Substitutions in a minibinder against dTDP-fucosamine acetyltransferase

The target is dTDP-fucosamine acetyltransferase, and the sequence used here may be one domain of the protein. The site is a mostly helical patch with a loop at one edge, and the binder is a 64-residue minibinder. All structures and binding effects described here are computed predictions, not measurements.

Target sequence: MTDHEQTVRPARPEDIPGLVASSAGLFAEDAGTRDPSVDVDWPRRHGAESFAAALADPARLVLAVDHGGEVVGHLTGTLTEPSAVRPVKSATLNALYVRPAHRRGRVGGRLVAEFLSWAEARGATQAEVAAYAANPDAIRFYERQGFGAHAVTLRSVLGRKKEVGGETNDETEQAS

Starting binder sequence: GKEELRKLLKALEEAFAKAKKLMEDIATDPKVAGRYTEEEKKSFLRIGEFLAYNIAVVRRALKQ

One side of the target site comprises Pro13, Glu14, Ile16 and Pro17. The other comprises Ala48, Glu49, Ala52, Ala53, Leu55 and Ala56, followed by the loop residues Asp57 and Pro58. The binder meets this surface with its first and third helices. Each variant is made from, and compared with, the best design so far, called the current lead, which at first is the starting design.

The first variant changes binder Leu45 to Ile and Arg59 to Lys, both in helix 3. Leu45 rests on target Ala56 and Asp57, while Arg59 lies against target Glu14 and forms a salt bridge with it. The variant's predicted affinity is far lower than that of the current lead. Ile45 only grazes its two partners, and Lys59 still touches Glu14 but without the salt bridge. Either loss could contribute, and the pair does not separate them.

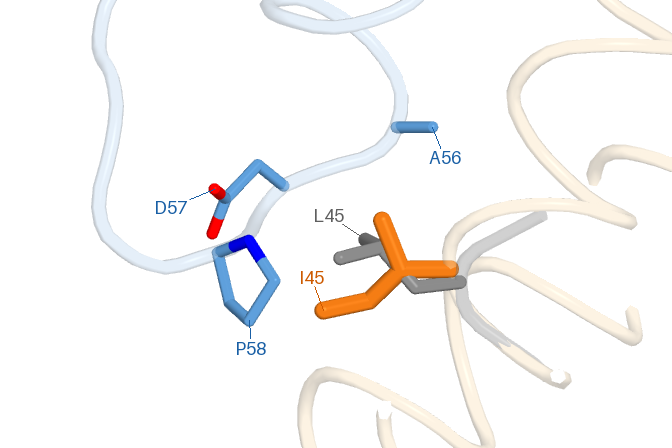
Binder Leu45 to Ile beside target Ala56, Asp57 and Pro58, with the old side chain in gray, the new one in orange and target residues in blue. Throughout, dashed lines are the polar contacts of just the one model drawn; a bond that most other predictions lack is treated as absent in the text.

Binder Ile55 to Ala alters a helix 3 residue that sits against target Pro13. Owing to this substitution, the modelled complex weakens greatly. Alanine scarcely reaches the proline, which suggests that a larger nonpolar side chain is needed to cover the ring from this position.

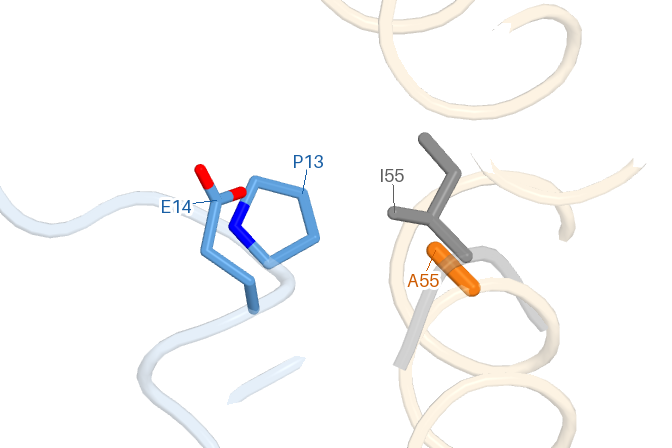
Binder Ile55 to Ala beside target Pro13 and Glu14.

In helix 1, binder Phe16 to Leu replaces a ring that contacts target Pro13, Leu55 and Ala56. If this substitution is applied, binding is expected to drop sharply. The variant has no reliable modelled placement on the target, so its contacts cannot be read. Phenylalanine spans both sides of the site, and leucine, although also hydrophobic, may be too small to do so.

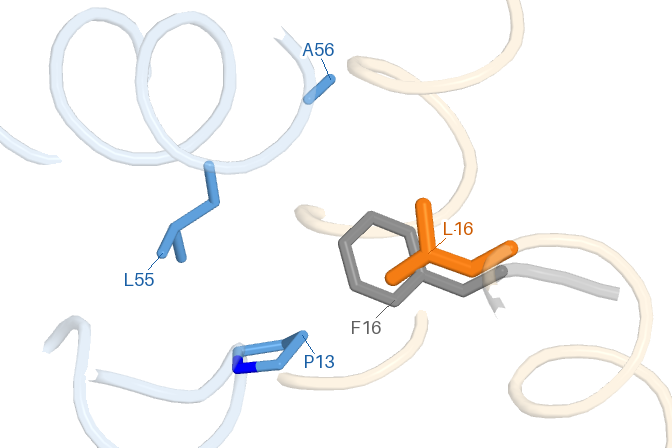
Binder Phe16 to Leu beside target Pro13, Leu55 and Ala56.

Binder Glu49 to Asp shortens a helix 3 side chain that lies on target Ala52 and Ala53. With aspartate in place, predicted binding falls steeply, and the bound arrangement becomes uncertain. The charge is unchanged, but aspartate holds it nearer the backbone, perhaps too close to the nonpolar alanines. It is also a poorer helix former than glutamate.

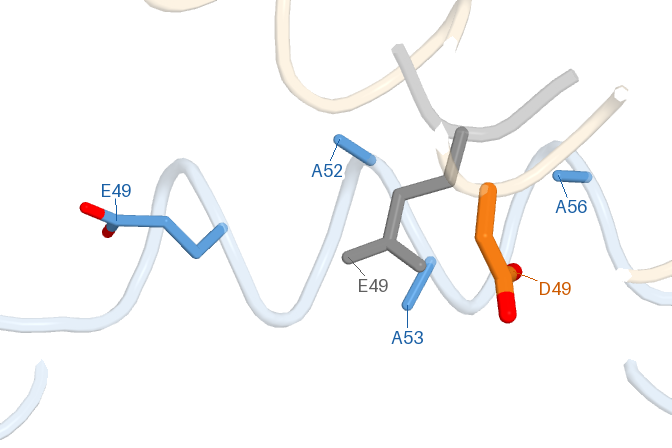
Binder Glu49 to Asp beside target Glu49, Ala52, Ala53 and Ala56.

The next variant combines binder Lys20 to Thr in helix 1 with Gly48 to Asn in helix 3. The original residues only brush target Leu55 and Ala56, respectively. Computed affinity is far below that of the current lead, and no dependable complex emerges. Such light contacts do not explain the loss. Crowding at position 48 is possible, but neither substitution is tested alone.

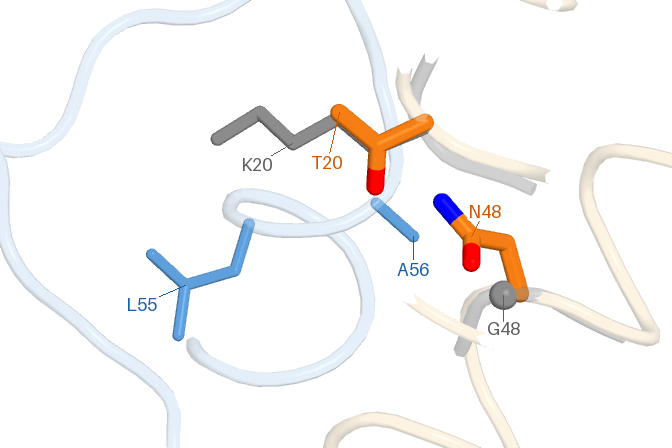
Binder Gly48 to Asn and Lys20 to Thr beside target Leu55 and Ala56.

Binder Leu45 to Phe puts an aromatic ring where leucine meets target Ala56 and Asp57. As a result, the complex is predicted to weaken. Phenylalanine keeps both partners and adds target Ala53, but binder Phe16 loses its contact with target Ala56. The larger ring appears to gain its own contact at the expense of packing nearby.

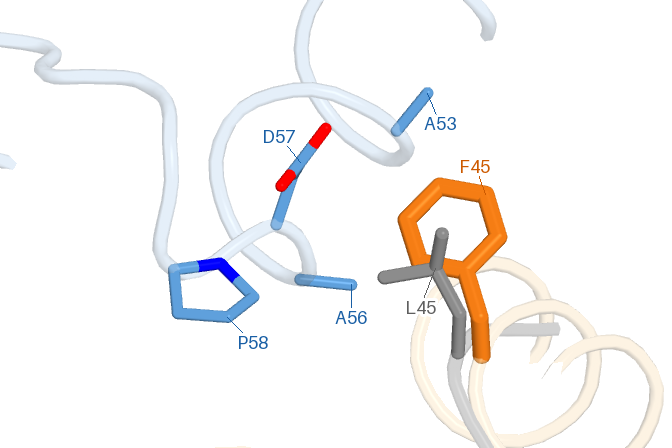
Binder Leu45 to Phe beside target Ala53, Ala56, Asp57 and Pro58.

Binder Gly48 to Leu adds a hydrophobic side chain where glycine lightly touches target Ala56. If it is introduced, predicted binding goes down markedly, and the binder finds no well-defined position. Helix 3 may pass so close to the target here that there is no room for leucine.

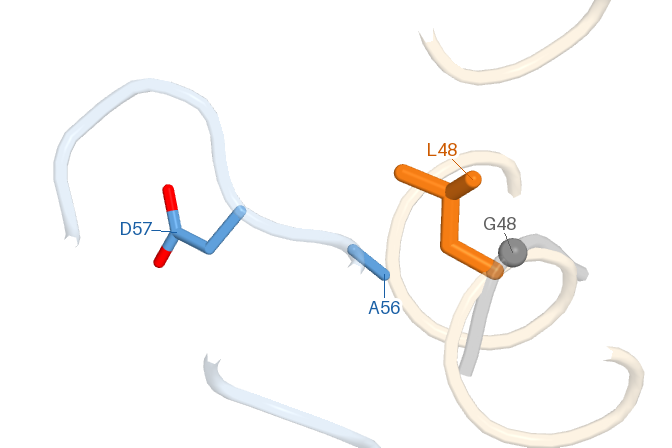
Binder Gly48 to Leu, overlaid on the earlier design's pose, beside target Ala56 and Asp57.

Binder Gly48 to Tyr places an aromatic side chain at the same glancing contact with target Ala56. With tyrosine present, computed binding falls far below that of the current lead, again without a trustworthy structure. Asparagine, leucine and tyrosine differ in chemistry but all add bulk, so lack of space is the simplest inference.

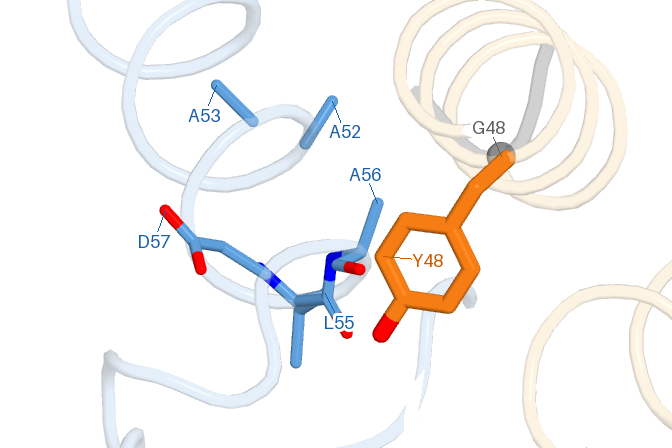
Binder Gly48 to Tyr, overlaid on the earlier design's pose, beside target Ala52, Ala53, Leu55, Ala56 and Asp57.

Binder Ala52 to Tyr and Ala56 to Val are made together in helix 3. The first alanine fits against target Pro13 and Ala52, and the second against target Ile16. This variant has much lower predicted affinity than the current lead, and its docking is unresolved. Larger side chains probably hold the helix away from the target, although the effect cannot be assigned to either one.

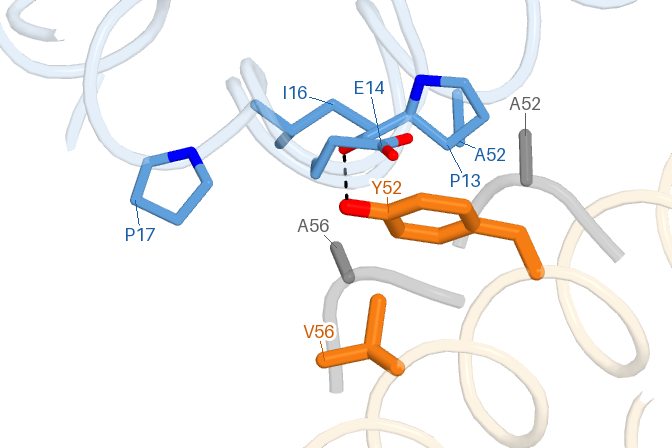
Binder Ala52 to Tyr and Ala56 to Val beside target Pro13, Glu14, Ile16, Pro17 and Ala52.

Binder Leu45 to Lys brings a positive charge to the position that contacts target Ala56 and Asp57. Owing to this change, the predicted complex is much weaker. No reliable structure supports a salt bridge with Asp57. Together with the isoleucine and phenylalanine variants, this suggests that the position favors the size and nonpolar shape of leucine.

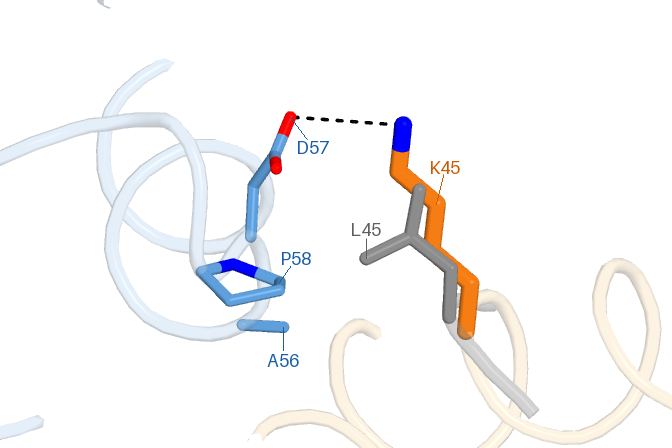
Binder Leu45 to Lys beside target Ala56, Asp57 and Pro58.

Binder Tyr53 to Val replaces a helix 3 ring that lies across target Ala48, Glu49 and Ala52. If valine is substituted, binding is expected to decline severely. The model cannot place this variant with confidence. Valine is probably too short to cover the stretch of target helix that tyrosine reaches.

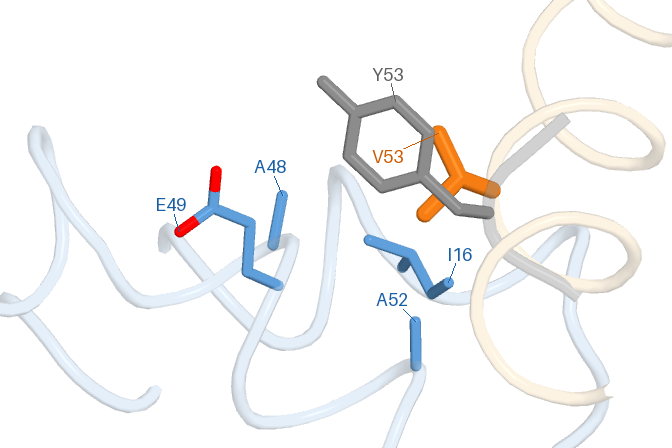
Binder Tyr53 to Val beside target Ile16, Ala48, Glu49 and Ala52.

Binder Met23 to Asn changes a helix 1 residue that leans on target Pro58. With asparagine in place, predicted binding rises, and the variant becomes the current lead. Asn23 keeps the proline contact and forms a hydrogen bond to the backbone of target Ala56, while binder Leu45 loses its packing against that alanine. The amide probably donates to a carbonyl left exposed near the end of the target helix, a gain that seems to outweigh the lost packing.

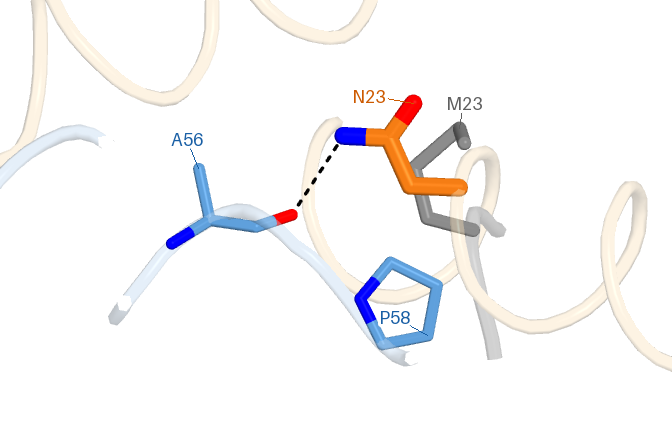
Binder Met23 to Asn beside target Ala56 and Pro58.

Binder Asn23 to Asp exchanges that amide, which touches target Pro58 and bonds to the target Ala56 backbone, for a carboxylate. The variant's computed affinity is far lower than that of the current lead, and its binding mode is uncertain. Aspartate has nearly the same shape but cannot donate a hydrogen bond. Unlike neutral methionine or asparagine, it would probably also set a negative charge against a carbonyl oxygen.

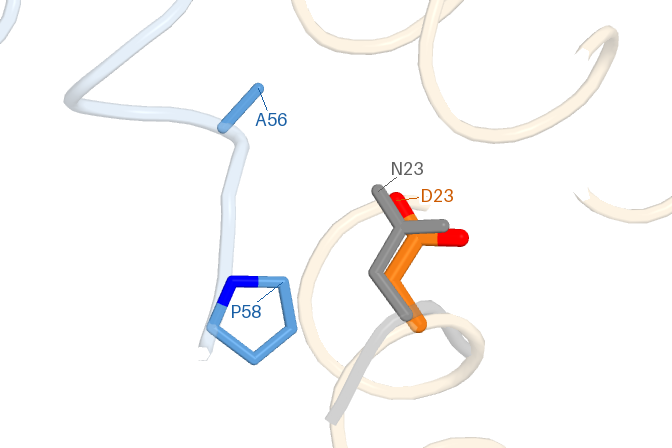
Binder Asn23 to Asp beside target Ala56 and Pro58.

Binder Glu49 to Ala trims the side chain lying on target Ala52 and Ala53. Owing to this substitution, the modelled complex strengthens, and Ala49 joins Asn23 in the current lead. Only the contact with target Ala53 remains, so added packing does not explain the gain. Alanine favors a helix and removes a negative charge facing a nonpolar, partly acidic surface, and both explanations would also fit the aspartate result at this position.

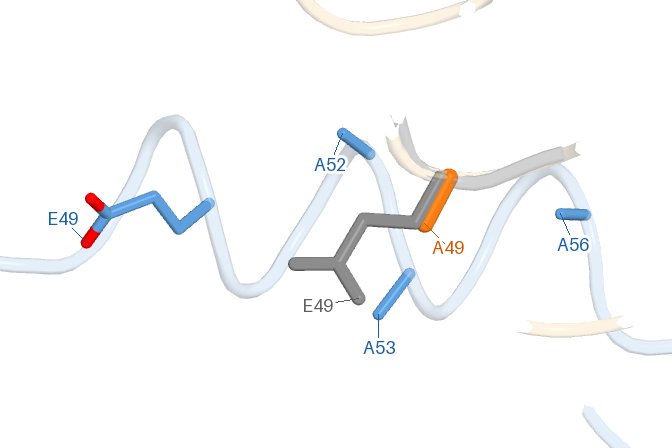
Binder Glu49 to Ala beside target Glu49, Ala52, Ala53 and Ala56.

Binder Tyr53 to Ile is paired with Ile55 to Phe. Tyr53 covers target Ala48, Glu49 and Ala52, and Ile55 meets target Pro13. If both substitutions are applied, predicted binding goes down. Ile53 keeps the two alanines but loses target Glu49, Phe55 touches target Glu14 as well as Pro13, and binder Lys20 gains a hydrogen bond to the backbone of target Leu55. Reduced coverage at position 53 may outweigh the additions, in line with the valine result, but Phe55 could also contribute.

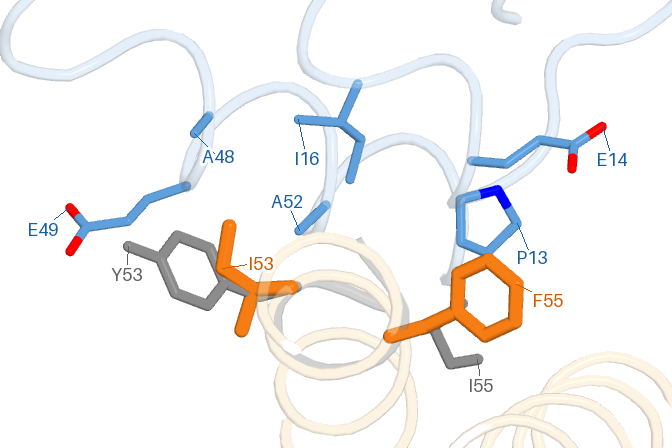
Binder Tyr53 to Ile and Ile55 to Phe beside target Pro13, Glu14, Ile16, Ala48, Glu49 and Ala52.

Binder Ala52 to Ile enlarges the residue that sits against target Pro13 and Ala52. With isoleucine in place, modelled binding falls sharply. Ile52 additionally reaches target Leu55 and Ala56, and binder Ala56 now touches target Pro13. However, binder Phe16 loses target Pro13 and Leu55, and binder Asn23 loses its hydrogen bond. The isoleucine seems to act as a wedge that displaces helix 1 from its contacts.

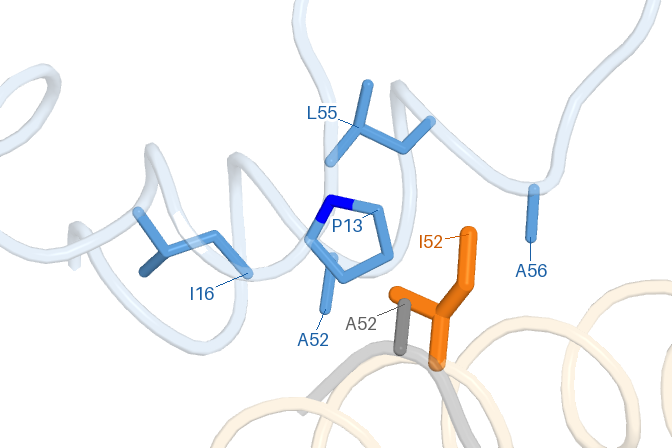
Binder Ala52 to Ile beside target Pro13, Ile16, Ala52, Leu55 and Ala56.

Near the end of helix 3, binder Arg59 to Ser is combined with Arg60 to Glu. Arg59 contacts target Glu14 and forms a salt bridge with it, whereas Arg60 has no consistent target partner. The variant has higher predicted affinity than the current lead, and both substitutions are carried forward. Ser59 hardly touches Glu14, and Glu60 settles against target Pro17. The salt bridge is evidently dispensable in this combination. The new proline contact may help, although neither substitution is isolated.

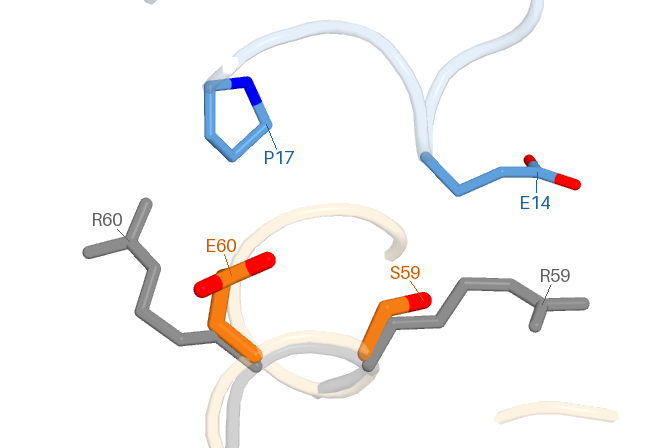
Binder Arg59 to Ser and Arg60 to Glu beside target Glu14 and Pro17.

Binder Asp29 to Asn is combined with Ala52 to Ile. Asp29 lies in a loop with no persistent target contact, while the alanine meets target Pro13 and Ala52. Owing to the pair, the computed complex weakens greatly. Asn29 likewise finds no steady partner, and Ile52 adds a contact with target Leu55. Binder Phe16 again loses target Pro13 and Leu55, and the hydrogen bond from binder Asn23 again disappears. Because Ile52 alone causes the same losses, it is the likely cause here.

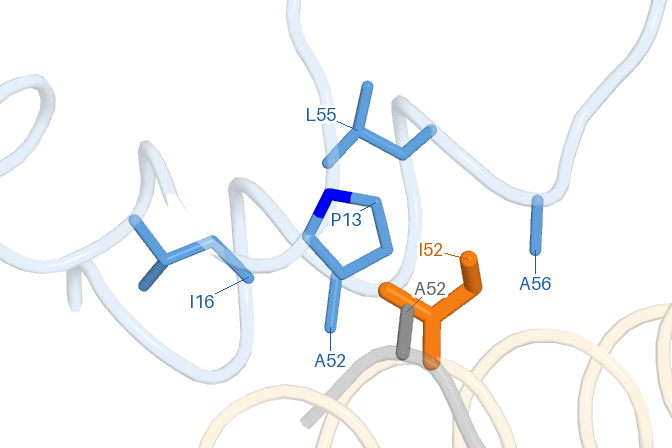
Binder Ala52 to Ile near target Pro13, Ile16, Ala52, Leu55 and Ala56.

The best design overall carries Met23 to Asn, Glu49 to Ala, Arg59 to Ser and Arg60 to Glu. It is predicted to bind far better than the starting design, and its interface is modelled with confidence.

Final binder sequence: GKEELRKLLKALEEAFAKAKKLNEDIATDPKVAGRYTEEEKKSFLRIGAFLAYNIAVVSEALKQ

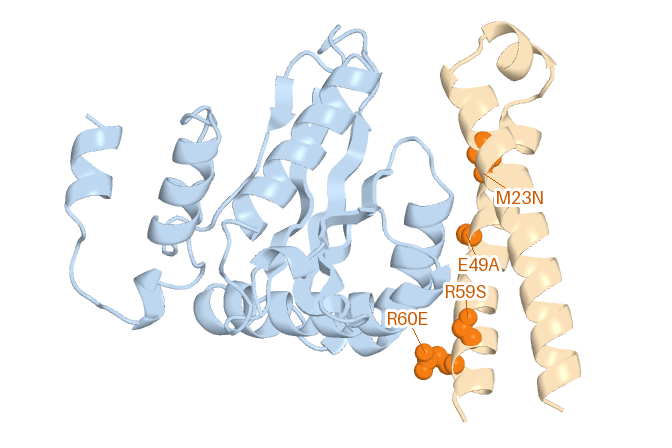
The whole final complex, with the target in pale blue, the binder in pale orange and the side chains that differ from the start as orange spheres.

The predictions favor a close, largely nonpolar fit in which large and small binder residues have distinct places. Among the large ones, Phe16 spans target Pro13, Leu55 and Ala56, and Tyr53 covers target Ala48, Glu49 and Ala52, with aromatic rings preferred at both to the smaller side chains tried. Leucine is favored at position 45 beside target Asp57, and position 55 needs the reach of isoleucine to cover target Pro13. Small residues are favored at binder positions 48, 49 and 52, with glycine at the first and alanine at the other two. Binder Ala27 and Ala56 complete the packing against target Pro58 and Ile16, although neither is varied alone.

At the edges, the predictions favor a neutral hydrogen bond donor at binder position 23, directed at the backbone of target Ala56, and the pair Ser59 and Glu60 over two arginines. They disfavor aspartate at binder positions 23 and 49, lysine at 45, and added bulk at 48 and 52. Extra contacts are best avoided when they cost the packing of binder Phe16 or the hydrogen bond of binder Asn23.